The starting design was an 83-residue helical minibinder directed against a bacterial xanthine phosphoribosyltransferase. No experimental measurements were used: all structures and binding effects described here were computational predictions.

Target sequence: MSTAKVRLEFHAISARLREMPLPEVDVVVGIARGGIVPAAMAAHQLGVPLVLLQINYRDDDNKPRRAAPELLGPLSFDPVGKRVLLVDDVSVTGATFSKAREILFGASITTLACKGRADLVLFPEIRTCVDWPWRVD

Starting binder sequence: NKFSFFDFDQDKLWKILDKVFEELQKFIKKKRKQKEPVNPEEVQKKVFKAMYRLYKDDGGGVFILQVLKVFKTIIENYLKLLN

The binder met the target mainly through its first and third helices. Helix 1 ran from the target helix bearing F10, H11, S14 and R18 to the target's C-terminal loop, P133 to D137. Helix 3 lay along the target's R33, I36, A40 and H44 and reached the same loop. Each new design was built on, and compared with, the best one so far, termed the incumbent. All replacements were in the binder.

## Design 1: V70L

The V70L variant was predicted to bind about as well as the starting design, which remained the incumbent. Leucine packed against the target's H44 from helix 3, as valine had, so the extra carbon found no new partner. Elsewhere, binder F21 lost contact with target W134, and binder R32 lost its hydrogen bond to the backbone of target D137.

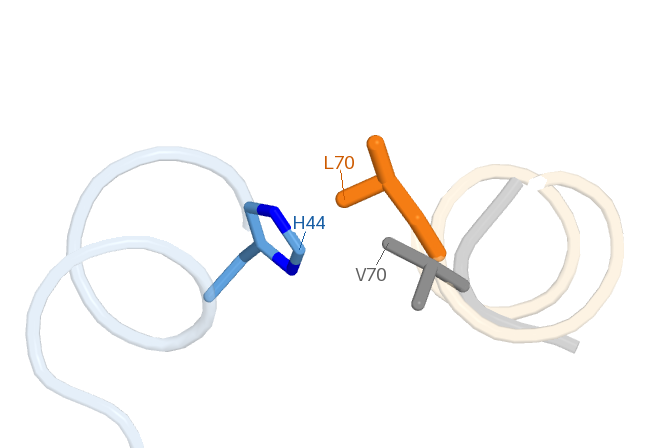
V70L beside target H44, with the old side chain in gray, the new one in orange and target residues in blue. These views use one predicted model apiece and draw its polar contacts as dashes; the text counts only contacts that most of the models share.

## Design 2: F3L

F3L was expected to leave binding unchanged, and it was not retained. Neither phenylalanine nor leucine made lasting contact with the target from this position in the N-terminal loop, which probably explained the indifference.

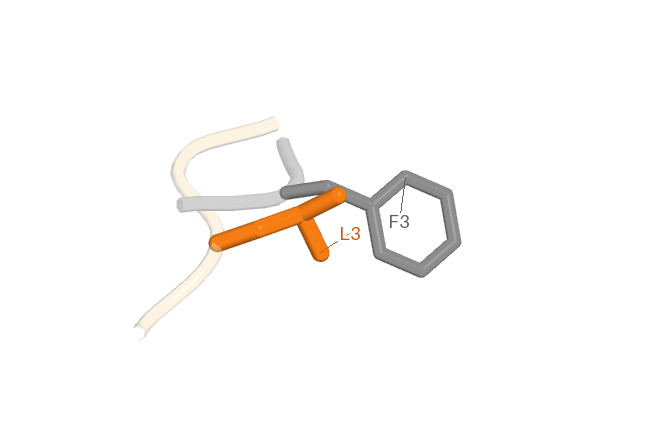
F3L, with the old binder laid onto the new pose and no target residue near enough to draw.

## Design 3: F21W+Q25D+Y78N

F21W+Q25D+Y78N was a predicted setback and could not be placed reliably on the target. In the incumbent, F21 and Y78 both packed on target W134, while Q25 hydrogen-bonded to the backbone of target P133 and R135. Aspartate is shorter than glutamine and cannot donate to a backbone carbonyl, and asparagine lacks tyrosine's broad ring. The hold on the target's C-terminal loop may thus have suffered in several ways.

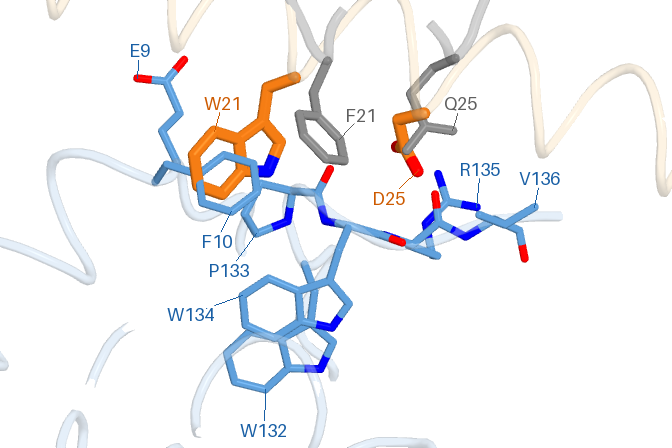
Q25D and F21W, laid onto the earlier pose, near target F10 and W132 to V136.

## Design 4: F21I

The modelled interaction made by the F21I variant lost strength against the incumbent, and its pose was uncertain. F21 in helix 1 had rested against the target's F10 and W134. Isoleucine is also hydrophobic, but shorter and branched, suggesting that the reach and flat face of phenylalanine suited these aromatic neighbours.

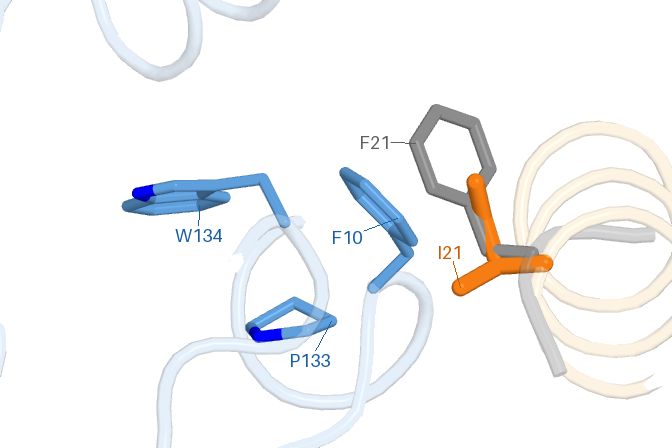
F21I near target F10, P133 and W134.

## Design 5: W14G+V70L+N77S

Carrying W14G+V70L+N77S, the binder was predicted to bind worse than the incumbent, with no dependable placement. W14 had packed against target F10, H11, S14, M41 and H44 and hydrogen-bonded to S14. Glycine removed that entire side chain and tends to destabilize helices. As V70L alone had been neutral, suspicion fell on W14G, although N77S also shortened a residue that had touched target I36.

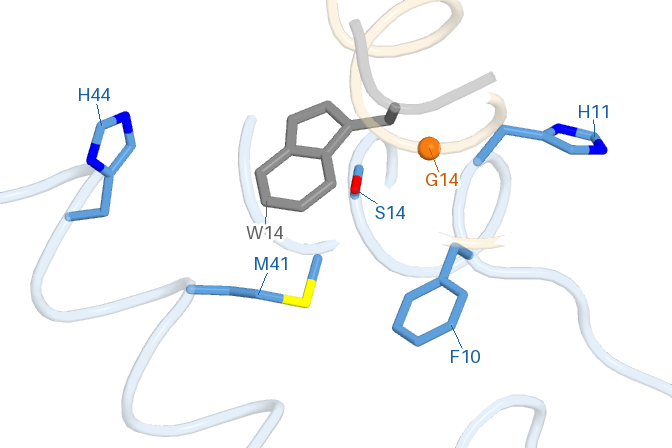
W14G amid target F10, H11, S14, M41 and H44.

## Design 6: K2L+Q25K+L81Y

The K2L+Q25K+L81Y variant was predicted to bind the target better and became the incumbent. Position 2 made no stable contact before or after. K25 kept a hydrogen bond to the backbone of target P133, lost the one to R135 and packed on target V136, as lysine's polar tip and long aliphatic stem allow. Where L81 had touched only target R33, the larger Y81 also reached A32, I36 and L52.

Binder Y78 gained a hydrogen bond to the backbone of target W134, while binder Y78 and L82 left target V136 and binder R32 lost its bond to target D137. The new packing at positions 25 and 81 plausibly outweighed these losses, but neither replacement was tested alone.

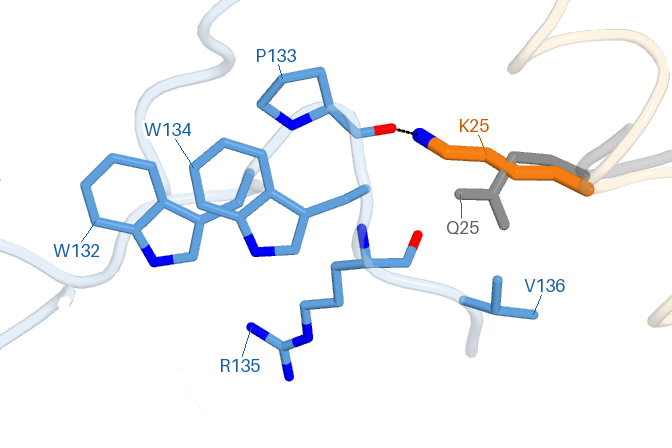
Q25K beside the target loop from W132 to V136.

## Design 7: W14H+L17A+K29I

W14H+L17A+K29I was expected to weaken binding greatly, and no trustworthy arrangement emerged. W14 and L17 had both covered target F10, whereas K29 only grazed target V136 and D137. The smaller, more polar histidine and the short alanine together probably left F10 poorly covered.

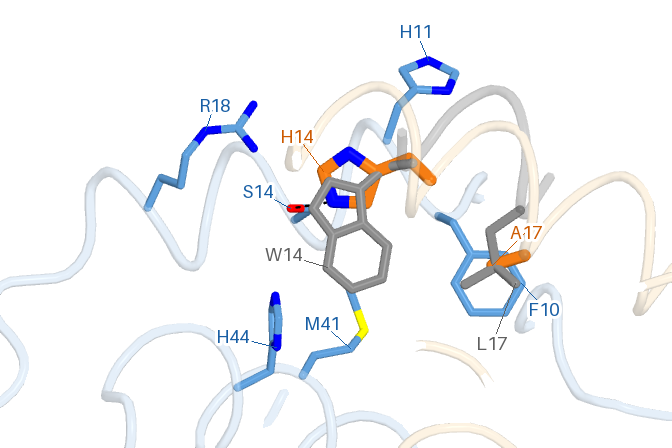
W14H and L17A near target F10, H11, S14 and M41.

## Design 8: W14Y+K25Q

W14Y+K25Q was likely a setback according to the predictions, which left its position on the target unresolved. Tyrosine is aromatic but lacks the shape of the indole that had spanned target F10 to M41 and bonded to target S14. K25Q restored the starting glutamine in place of a lysine that packed on target V136. Either could have contributed.

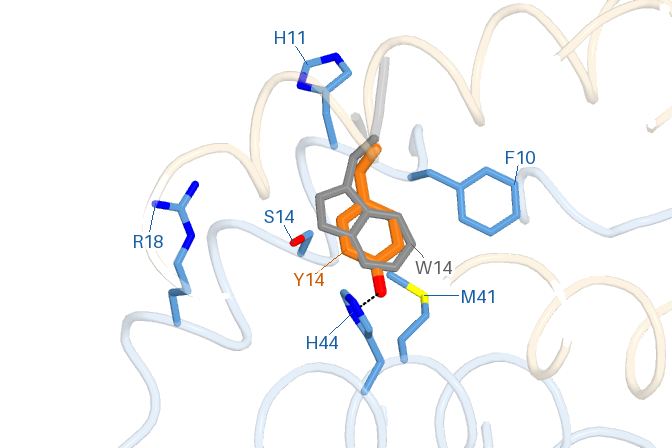
W14Y among target F10, H11, S14, M41 and H44.

## Design 9: D11N+K25Q+I28M

The computed interaction of the D11N+K25Q+I28M variant was weaker than the incumbent's, and its geometry was doubtful. Binder D11 had formed a salt bridge with target R18, which neutral asparagine cannot reproduce. K25 and I28 had both packed on target V136, so the loss might have arisen at either end of this face of helix 1.

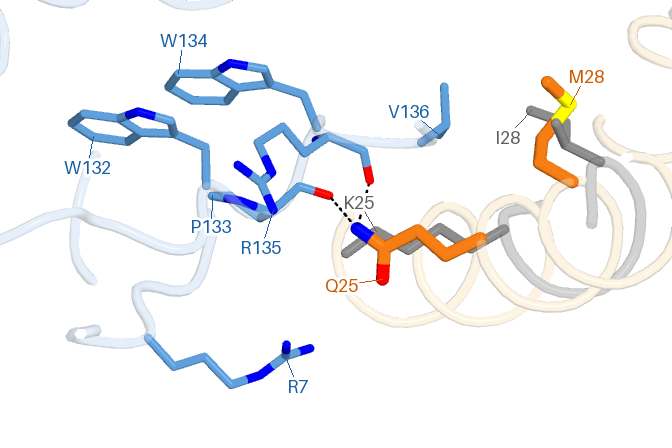
K25Q and I28M near target P133, R135 and V136.

## Design 10: K15Y

With K15Y, the binder was predicted to bind less well than the incumbent. Tyrosine preserved the lysine's packing on target H11 and added a hydrogen bond to it, while binder K25 gained packing on target P133. These contacts did not explain the decline, and they showed that an added hydrogen bond need not improve a design.

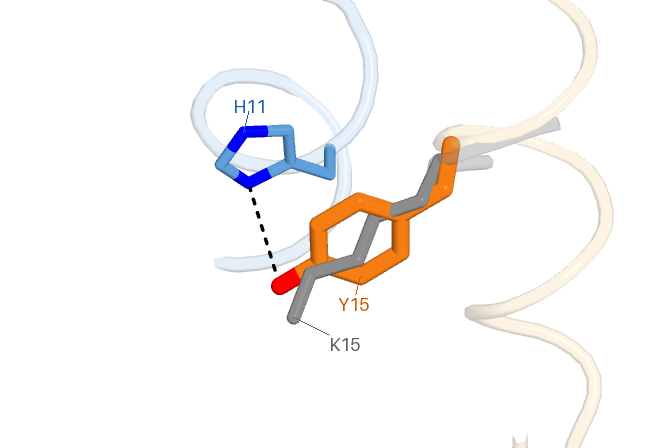
K15Y beside target H11.

## Design 11: F21Y+Y78K

The F21Y+Y78K variant was predicted to bind far worse, and it found no well-defined orientation. F21Y added a hydroxyl to the ring lying against target F10 and W134. Y78K exchanged a ring that packed on W134, and bonded to its backbone, for a flexible, charged chain. Both introduced polarity into an aromatic cluster, a plausible source of the loss.

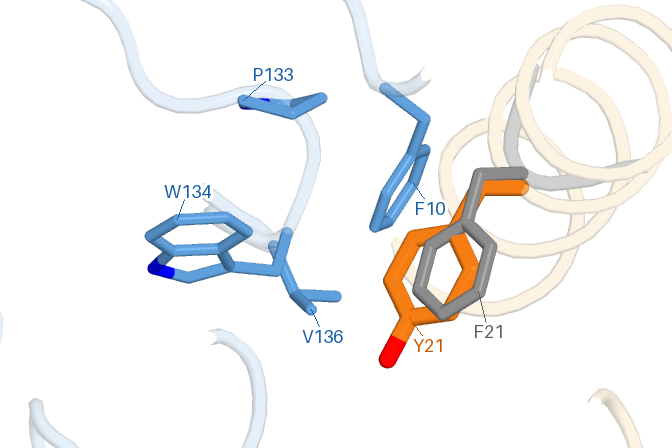
F21Y near target F10, P133, W134 and V136.

## Design 12: W14R+V70Q+T73R

W14R+V70Q+T73R was computed to weaken binding severely, leaving no credible model of the complex. W14 had lain against target F10 and M41, V70 had packed on target H44, and T73 had lightly touched target A40. Burying charged or polar groups on this largely nonpolar surface would probably be costly, particularly two arginines, although the individual effects could not be separated.

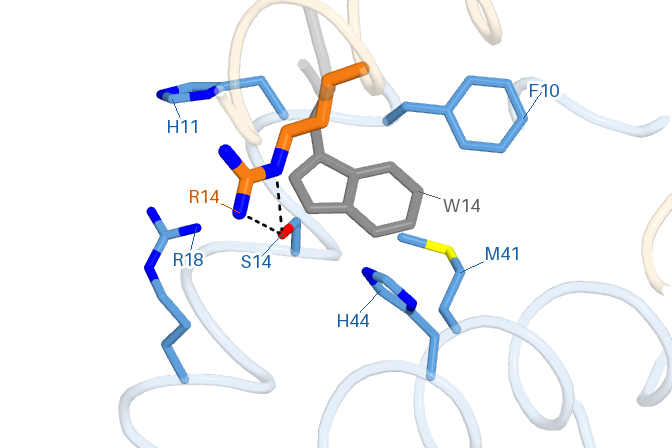
W14R amid target F10, H11, S14, R18, M41 and H44.

## Design 13: D18Q+R32V+Y81F

D18Q+R32V+Y81F was predicted to make little difference and was not kept. Q18 retained the aspartate's packing on target E9 and F10 and its hydrogen bond to the F10 backbone. It lost the bonds to target H11 but also removed a negative charge close to E9, effects that may have offset each other. V32 gave up the arginine's marginal contact with target V136. F81 still packed on target R33 and I36 but no longer on A32 or L52.

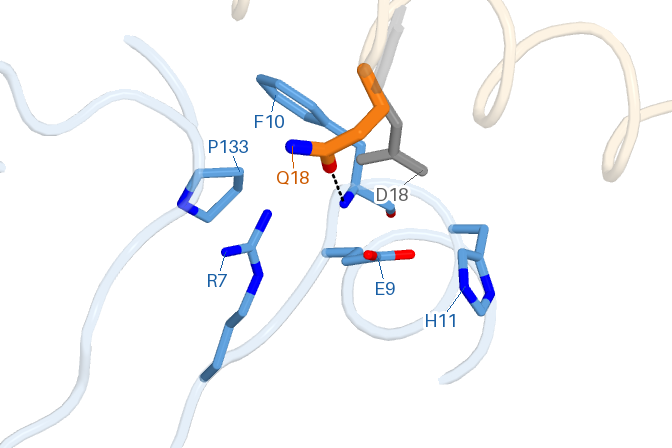
D18Q near target E9, F10 and H11.

## Design 14: D18N+K25E

The modelled interaction of the D18N+K25E variant fell far below the incumbent's, and its binding mode was unclear. Asparagine altered the carboxylate that had hydrogen-bonded to target F10 and H11. Glutamate reversed the charge at position 25 and could not donate to the backbone of target P133 as lysine had. Since a neutral amide at position 18 had been tolerated in design 13, K25E seemed the likelier cause, though this remained unproven.

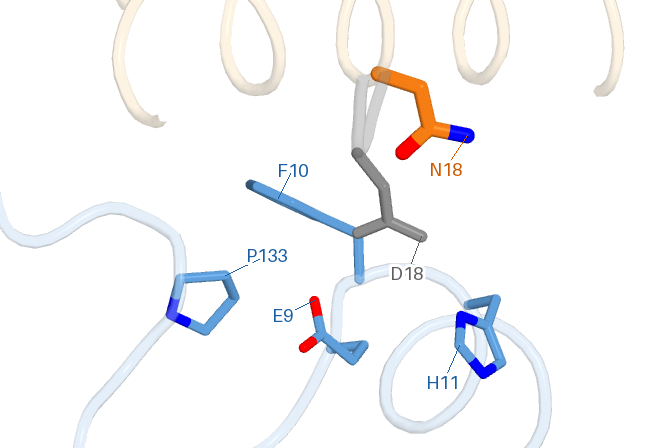
D18N near target E9, F10, H11 and P133.

## Design 15: D11Q+D18W+K25L

Carrying D11Q+D18W+K25L, the binder was expected to bind much worse than the incumbent, and it could not be positioned with confidence. The replacements removed the charge paired with target R18, put a bulky ring where aspartate had bonded to target F10 and H11, and eliminated the amine bonded to target P133. Helix 1 had probably lost too much of its polar anchoring.

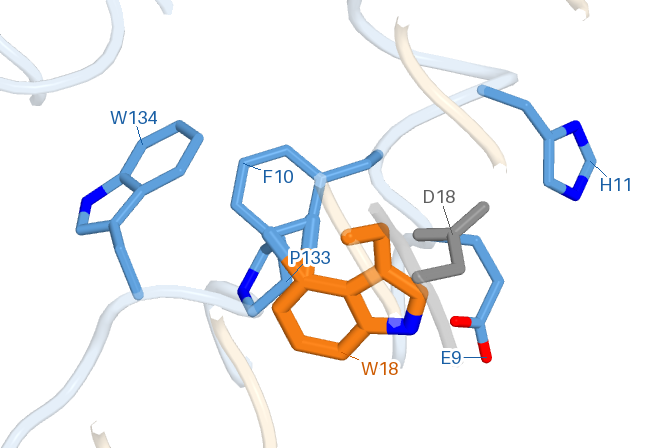
D18W near target E9, F10, H11, P133 and W134.

## Design 16: I74V+N77Q

The I74V+N77Q variant was predicted to bind the target worse and gave only a doubtful pose. In helix 3, I74 had brushed target V37, A40 and M41, and N77 had brushed target I36, L50 and L52. Valine may have fallen short of the surface and glutamine may have crowded it, but such light contacts offered no firm explanation.

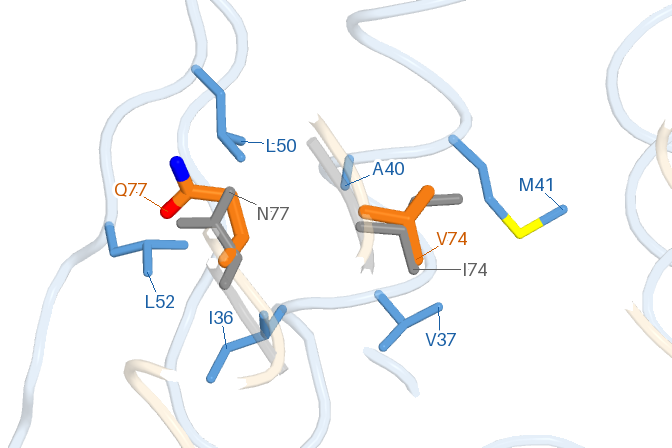
N77Q and I74V facing target I36, V37, A40, M41, L50 and L52.

## Design 17: F8K+K15I+N77K

F8K+K15I+N77K was expected to weaken binding, and its placement was unreliable. Binder F8 had no persistent target contact, whereas K15 had packed on target H11. N77K brought a long, charged side chain towards the target's nonpolar I36, L50 and L52. This was a plausible mismatch, but the other replacements could not be excluded.

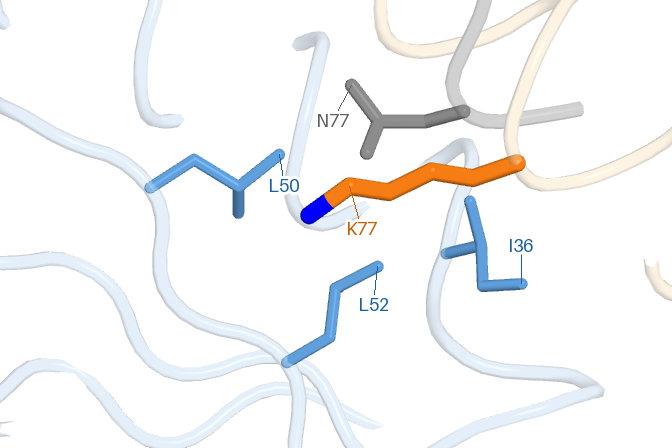
N77K, laid onto the earlier pose, near target I36, L50 and L52.

## Design 18: Q66H+V70L

Q66H+V70L was a predicted improvement and became the incumbent. Neither residue at position 66 engaged the target consistently, and L70 packed on target H44 as valine had. Further along helix 3, Y81 gained target W134 and lost target A32 and I36. V70L alone had been neutral in the starting design, so the gain might have reflected Q66H, the pairing or the changed background. The local contacts did not account for it.

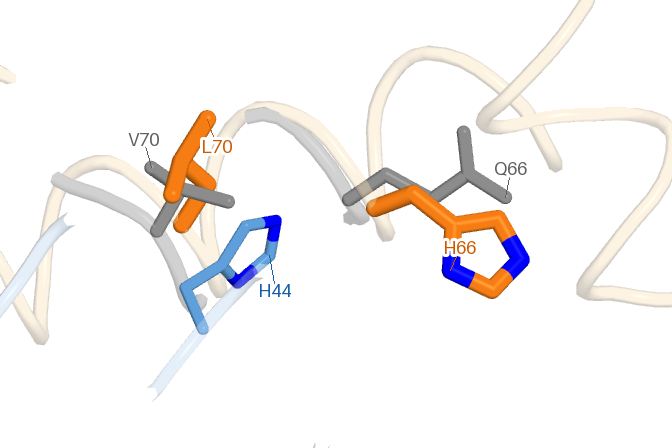
V70L and Q66H, shown with target H44.

## Design 19: A50I

The computed interaction of the A50I variant gained strength over the incumbent, and the replacement was kept. Position 50, in helix 2, had no steady contact with the target as either residue, yet helix 3 shifted its contacts. L70 exchanged packing on target H44 for a hydrogen bond through its own backbone, T73 packed on target A40, and Y81 regained target I36 as N77 lost it. The larger hydrophobic side chain may have acted indirectly, by adjusting the packing between the binder's helices.

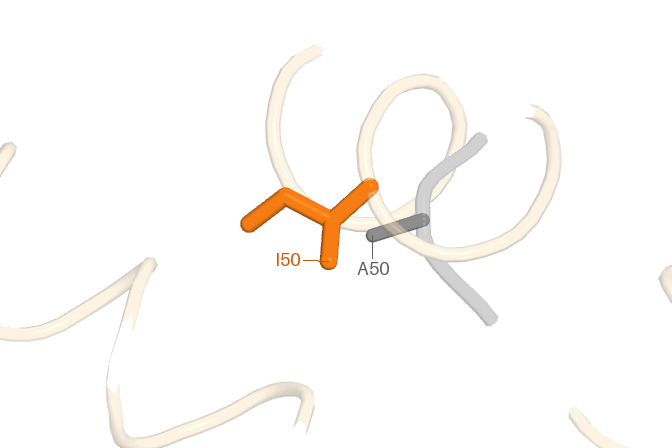
A50I, with no target residue near enough to draw.

## The resulting design

The best design was design 19, which carried K2L+Q25K+A50I+Q66H+V70L+L81Y. It was predicted to bind far better than the starting design, and its interface was modelled with confidence.

Final binder sequence: NLFSFFDFDQDKLWKILDKVFEELKKFIKKKRKQKEPVNPEEVQKKVFKIMYRLYKDDGGGVFILHVLKLFKTIIENYLKYLN

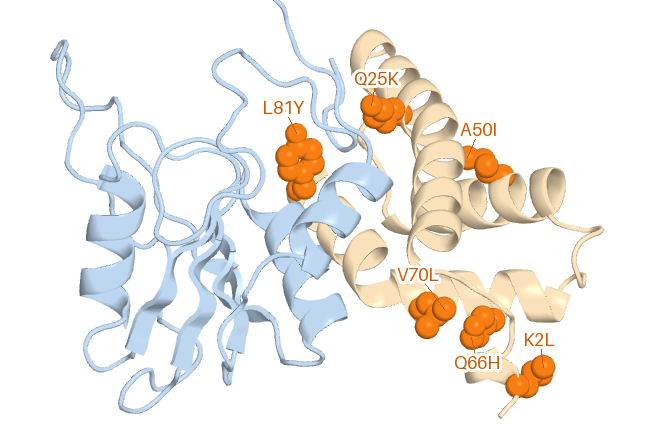
The whole final complex, with the target in pale blue, the binder in pale orange and side chains that differ from the start as orange spheres.

## What the predictions favored

On helix 1, the predictions favored a hydrophobic cover for target F10, supplied by W14, L17 and F21. W14 also reached target H11 and M41 and bonded to target S14. Every design that replaced it fared worse, although always alongside other changes, while F21I was unfavorable even alone. Polar residues flanked this core. D18 bonded to target F10 and H11, with glutamine tolerated in one combination, and lysine was preferred to tyrosine at position 15. The favored residue at position 25 was lysine, able both to donate hydrogen bonds to the target's C-terminal backbone and to pack, with I28, on target V136.

On helix 3, the favored pattern was a compact, uncharged face, with L70, T73, I74 and N77 along target A40, M41, H44 and L50. Aromatic residues completed it: Y78 packed on and bonded to target W134, and Y81 covered target R33, I36, V37 and W134. Behind the interface, isoleucine was preferred to alanine at position 50.

The patterns to avoid, inferred mostly from combined replacements, were smaller side chains around target F10, acidic residues at position 25, loss of the ring at position 78, and new charges facing the target's nonpolar surface.